User: What surface does this 91-residue minibinder cover on its target, a bacterial DUF4031 domain-containing protein?

Target: MPVYVDKPIYEFKGMIMCHMIADTLEELHEMADKIGMKREWFQKNASFPHYDIPKMRREKAVKLGAIEVNRRELVYKMREIREKGNA

Starting binder: SDEDLYDVLLYHGMTLSAARGGGTSRRSFRQIYEFFRDAASGNAEGRRVARRVRRVLDNPDPTPREYRAAIRALYRFIASEIAELERRRRQ

In silico complex, binder last:
Amino acid sequence: MPVYVDKPIYEFKGMIMCHMIADTLEELHEMADKIGMKREWFQKNASFPHYDIPKMRREKAVKLGAIEVNRRELVYKMREIREKGNA
Amino acid sequence: SDEDLYDVLLYHGMTLSAARGGGTSRRSFRQIYEFFRDAASGNAEGRRVARRVRRVLDNPDPTPREYRAAIRALYRFIASEIAELERRRRQ
Repeated sequence: MPVYVDKPIYEFKGMIMCHMIADTLEELHEMADKIGMKREWFQKNASFPHYDIPKMRREKAVKLGAIEVNRRELVYKMREIREKGNA
Repeated sequence: SDEDLYDVLLYHGMTLSAARGGGTSRRSFRQIYEFFRDAASGNAEGRRVARRVRRVLDNPDPTPREYRAAIRALYRFIASEIAELERRRRQ
């Protein structure tokens, strides 16, 4: 299931965070549930729909099959997903 | 180019969406501001927003309200530019 996480490099509320996106919202929410993210943390109105996840939850997502990407790879995926109409 | 600007705005729009409530560190917000300033240097409205945000970042003791307002101002500009660039791509 293609779920993608970038590098955990920005600080938010005392945590080091990354972004998590997926090919479809269903896959995104399924992974979010598995790693313990709450639905109210979903950023549906952002520039691209995603979760912001802390480093510990990122580690869990990767163990569950999330693909690690850098910033350029993430942006490429965002464009691809948007062109397909899945986001 | 417009594609480079779009990529920068798309990425940092995600980070700023969560930060609108003021939870991002000053260091992280300054880094985002610097990317935005550089990417939007050819856009007069972008430069005006950058100057507004810079004034708050250069204040050594902004109120939480001032800080949140700066984040929201940058976010609103980014969201507006993304929407405009996406409209151009569809035309």

Expert: It covers a patch around target H19, F48, H50 and M78, bordered by an arginine-rich helix, the Y10 to F12 strand and the loop holding A46 and S47. Binder helix 1 supplies most contacts. Every structure and binding outcome here is computed, not measured.

User: Binder E3 grazes target R79, and binder L9 grazes target S47. Is the E3R/L9S variant a weaker or stronger partner?

Expert: Weaker, the predictions suggest, with no reliable pose. Arginine may repel the target's basic helix, or serine may destabilise helix 1.

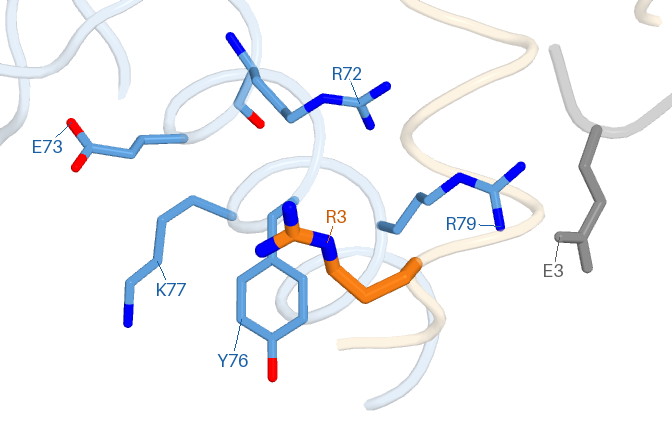
E3R overlaid on the earlier pose near target R72 and R79, with the old side chain gray, the new orange and target residues blue. These views use one predicted model apiece and draw its polar contacts as dashes; only those that persist from model to model count as bonds in the text.

User: Binder Y6 rests against target R79. Is Y6F favourable or unfavourable?

Expert: Unfavourable, as modelled. The pose becomes uncertain, and the original contacts don't explain why the hydroxyl matters.

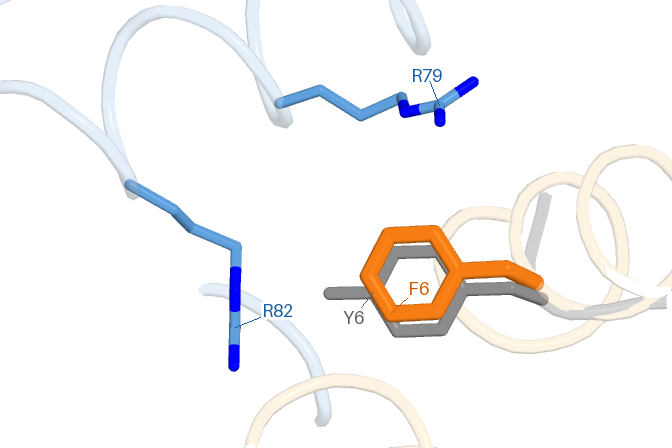
Y6F beside target R79 and R82.

User: Binder S28 hydrogen-bonds to the target E11 backbone, and binder R89 sits near the like-charged target R79. Does S28H/R89Y improve binding?

Expert: No, predicted binding is worse, and placement is unclear. Histidine may fit poorly beside the strand, outweighing any relief of repulsion, but neither edit is isolated.

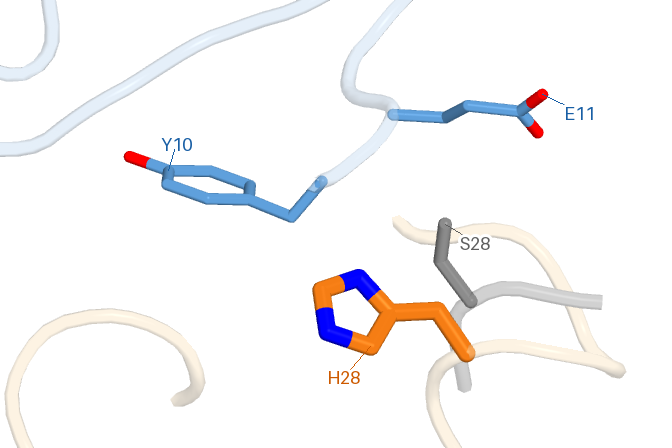
S28H beside target Y10 and E11.

User: Binder M14 nestles among target H19, F48, H50 and M78, its backbone hydrogen-bonding to target S47 and H50. Is M14I weaker or stronger?

Expert: Much weaker in the prediction, with no dependable pose. Isoleucine branches right beside the backbone, which may suit neither pocket nor helix.

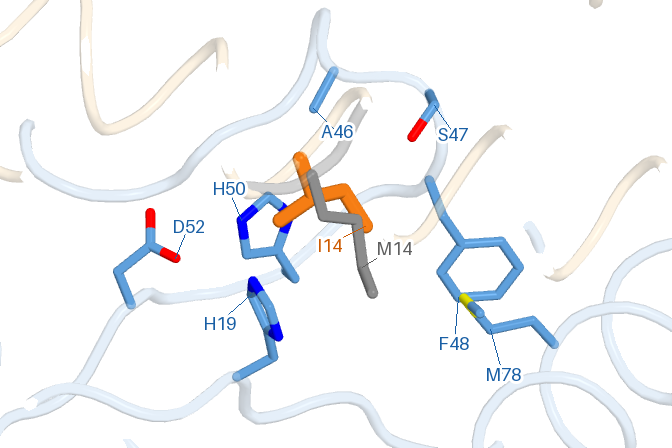
M14I overlaid on the earlier pose among target H19, F48, H50 and M78.

User: Binder Y75, in helix 4, hydrogen-bonds to the target N45 backbone. State whether Y75S is favourable or unfavourable.

Expert: Neither; it is predicted to be neutral. Serine makes no lasting contact, so that bond seems dispensable.

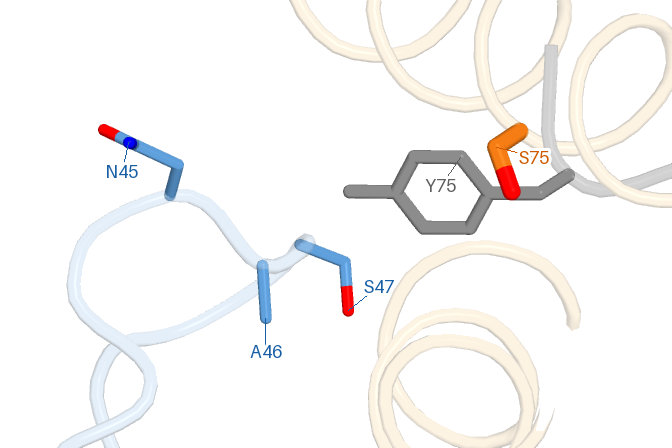
Y75S near target N45, A46 and S47.

User: Does M14Q/R89Y, changing the pocket methionine and the arginine near target R79, improve binding?

Expert: No, computed binding falls sharply, without a settled pose. Burying a polar amide is probably costly, though R89Y may contribute.

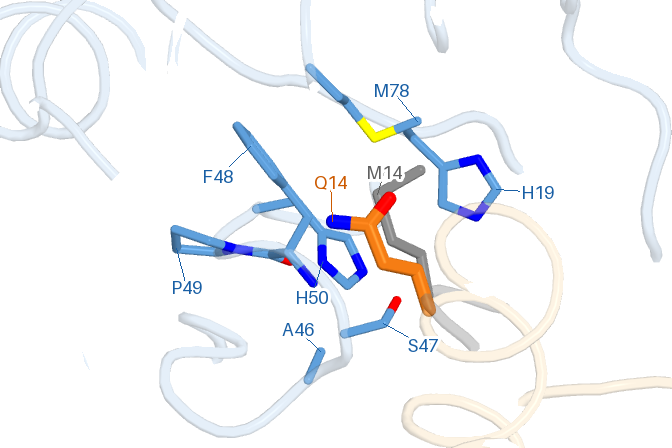
M14Q overlaid on the earlier pose among target H19, F48 and M78.

User: Binder G23 shares a backbone hydrogen bond with target K13. Changing it along with the pocket residue, is M14Y/G23E weaker or stronger?

Expert: Far weaker, as modelled, and its contacts are uncertain. Tyrosine may overfill the pocket, while losing glycine could strain the binder's loop.

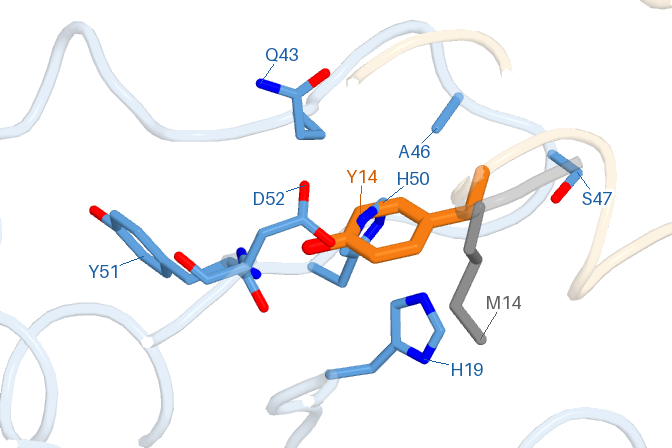
M14Y overlaid on the earlier pose near target H19, H50 and D52.

User: Binder Y11 hydrogen-bonds to target D6 and lies against target H19, R71, L74 and V75. Is Y11Q favourable or unfavourable?

Expert: Strongly unfavourable in the prediction, with no trustworthy pose. Glutamine presumably cannot replace the ring's broad packing surface.

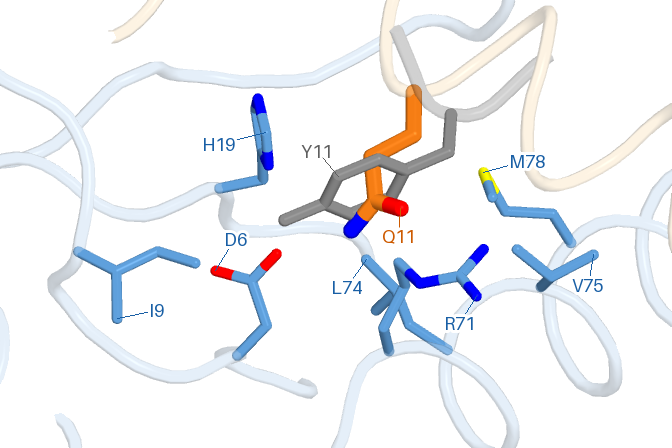
Y11Q overlaid on the earlier pose among target D6, R71, L74 and V75.

User: Does Y11F, at that same site, bind better?

Expert: No, it is expected to bind worse, and its placement is unsure. The loss is smaller than with glutamine, suggesting that both the ring and the hydroxyl's bond to target D6 matter.

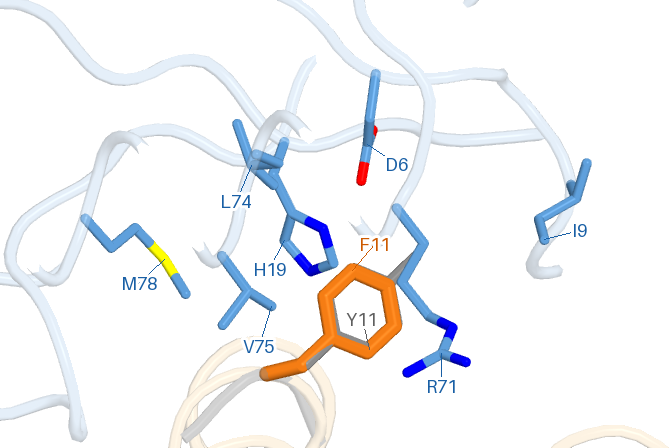
Y11F among target D6, H19, L74 and V75.

User: Back in the pocket by target F48, is M14Y alone weaker or stronger?

Expert: Much weaker by computation, with no clear pose. Tyrosine does this without G23E, probably because its rigid ring is too bulky.

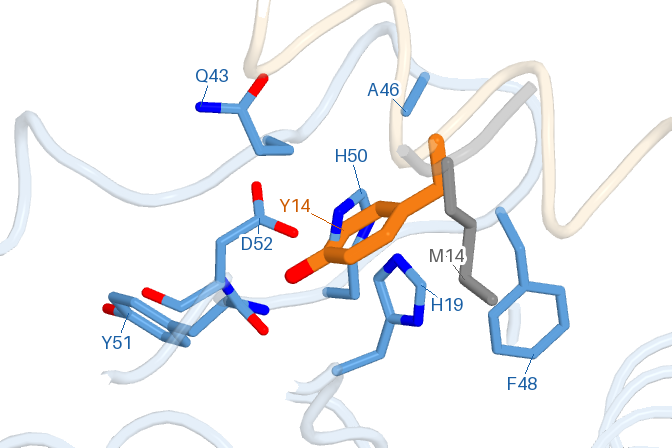
M14Y overlaid on the earlier pose near target H19, F48 and H50.

User: Binder D7 touches target V75 and forms a salt bridge with target R79. Together with a pocket edit, is D7E/M14E favourable or unfavourable?

Expert: Very unfavourable, as predicted, leaving the pose unresolved. Burying a charge at position 14 is the likelier cause, though D7E is not tested separately.

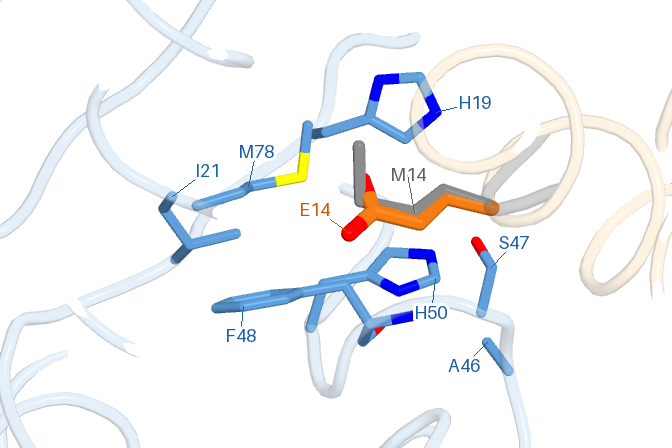
M14E overlaid on the earlier pose among target H19, F48, H50 and M78.

User: Binder T24, in a loop, brushes target E11 and F12. Does T24L improve on the starting design, still the current lead?

Expert: Yes, predicted binding rises greatly, and this becomes the current lead. Leucine only skims target Y10, E11 and F12, but binder S25 gains a backbone-to-backbone hydrogen bond with target E11. The benefit may come from settling the loop against the strand.

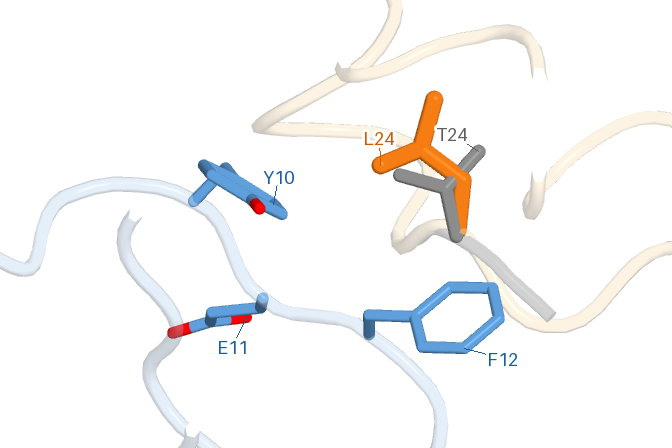
T24L beside target Y10, E11 and F12.

User: Binder A79, in helix 4, has no consistent target contact. Does adding A79M make a weaker or stronger partner?

Expert: Much stronger, as modelled, so it joins the current lead. Methionine lies against target A46 and S47, apparently spanning a gap that alanine cannot.

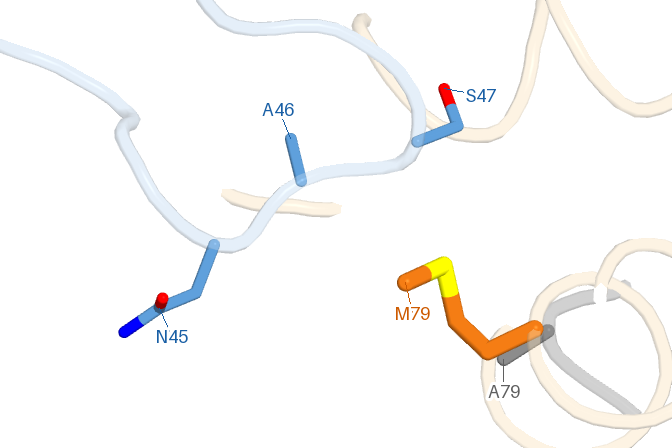
A79M beside target N45, A46 and S47.

User: Binder S28 now touches target Y10 while bonding to the target E11 backbone. Is S28D favourable or unfavourable?

Expert: Unfavourable in the prediction. Aspartate keeps both contacts, but binder A19 loses its packing against target F12. A negative charge near target E11 may shift this region.

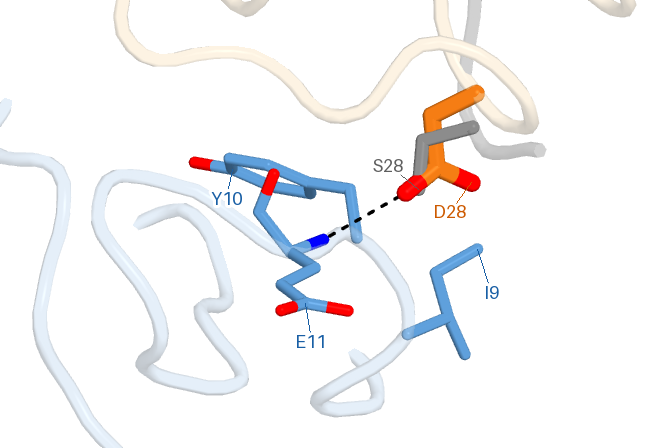
S28D beside target I9, Y10 and E11.

User: Binder M14 still fills its pocket, and binder F35, in helix 2, leans on target R71. Does M14L/F35E bind better?

Expert: Yes, computed binding goes up, and both edits enter the current lead. Leucine keeps methionine's contacts and glutamate forms a salt bridge with target R71, although binder A19 loses contact with target F12. Either the pocket fit or the charge pairing could explain the gain.

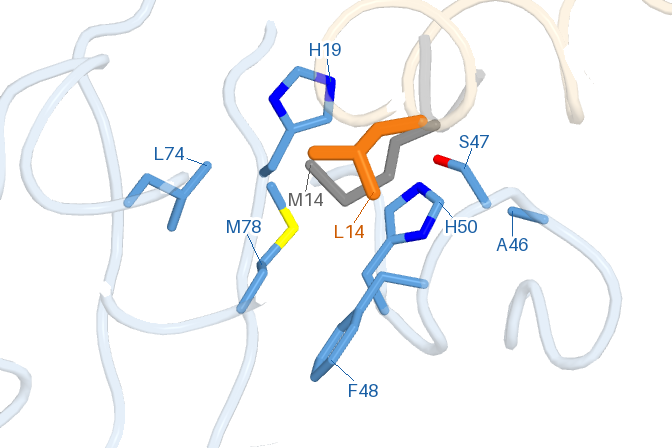
M14L among target H19, F48, H50 and M78.

User: Binder E3 now forms a salt bridge with target R79. Is E3W weaker or stronger?

Expert: Apparently neither, by prediction, so the current lead stands. Tryptophan rests on target R71, R72 and V75, while binder L10 trades target S47 and M78 for R79. Gains and losses may cancel.

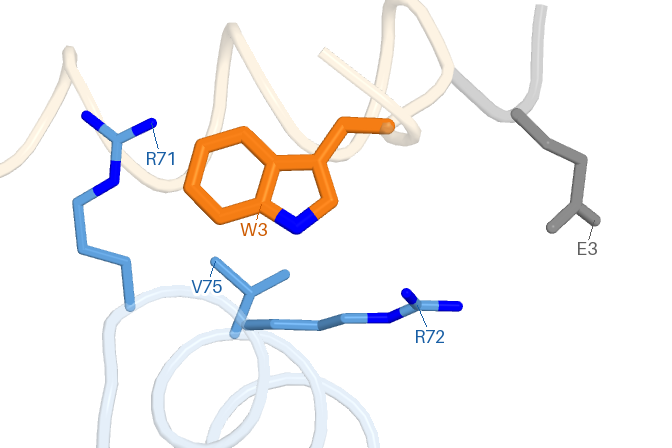
E3W near target R71, R72 and V75, with the old binder overlaid on the new pose.

User: Binder E86, in helix 4, pairs with target R82. Is E86D favourable or unfavourable?

Expert: Neither; it is modelled as neutral and is not kept. The shorter acid retains the salt bridge, which probably suffices, while binder L10 moves from target S47 and M78 to R79 and R82.

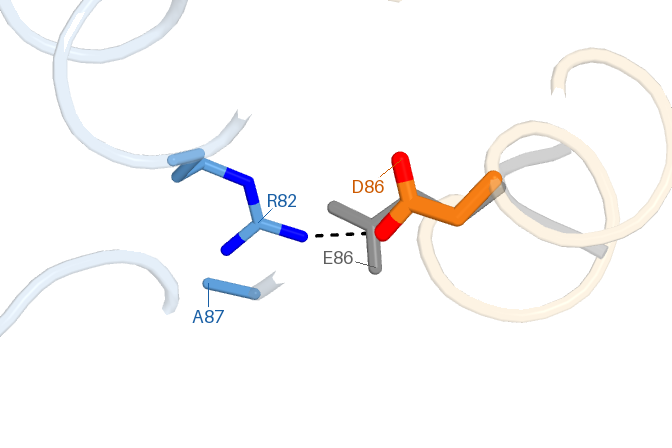
E86D near target R82 and A87.

User: Does E3Q, neutralising the glutamate paired with target R79, improve binding?

Expert: No, expected binding stays about the same. Glutamine hardly reaches target R79, so that bridge seems expendable, perhaps because binder D7 pairs with the same arginine.

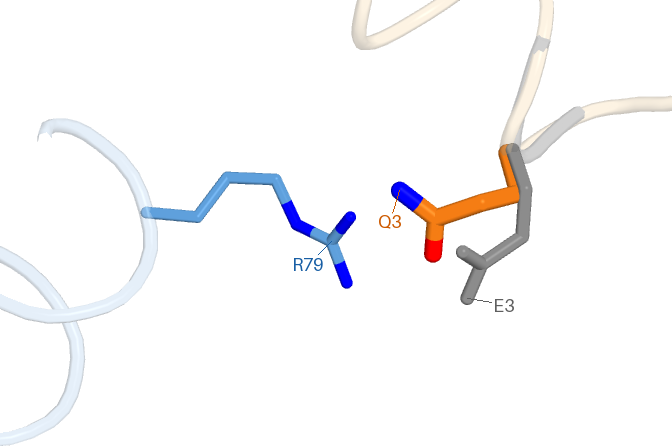
E3Q beside target R79.

User: Binder L14 sits among target H19, F48, H50 and M78. Is L14Y weaker or stronger?

Expert: Far weaker, as predicted, with no credible pose. Even with the added contacts elsewhere, the pocket seems unable to take tyrosine.

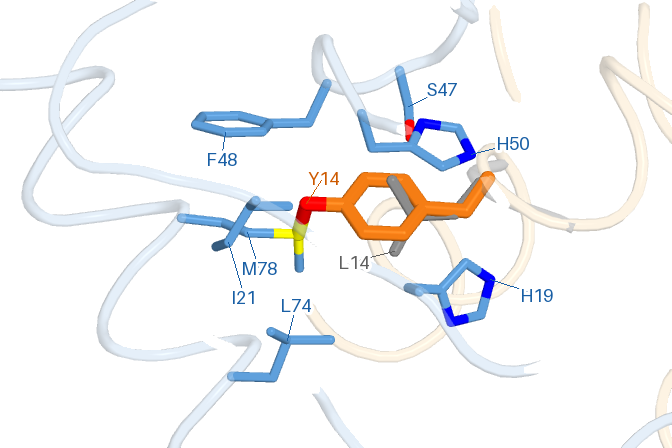
L14Y among target H19, F48, H50 and M78.

User: Which design ranks best overall?

Expert: The M14L/T24L/F35E/A79M variant, which has a confidently modelled interface and is predicted to bind far better than the start.

Final binder: SDEDLYDVLLYHGLTLSAARGGGLSRRSFRQIYEEFRDAASGNAEGRRVARRVRRVLDNPDPTPREYRAAIRALYRFIMSEIAELERRRRQ

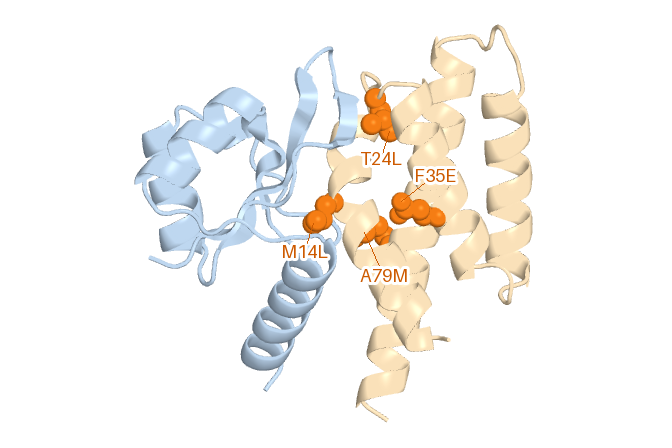
The final complex, with the target pale blue, the binder pale orange and changed side chains as orange spheres.

User: What does this target want from a binder?

Expert: The predictions favour a helix anchored by tyrosine at binder position 11, offering both ring and hydroxyl, and leucine or methionine at 14. Around that core, they favour leucine at 24 beside the target strand and methionine at 79 against the target loop. Small, neutral serine suits 28, and tyrosine suits 6. Glutamate at 35 complements target R71, though its benefit is seen only alongside M14L.

Binder positions 3, 75 and 86 tolerate the edits tried. The predictions argue against aspartate at 28, against losing either feature of tyrosine 11, and especially against beta-branched, aromatic, polar or charged side chains at 14.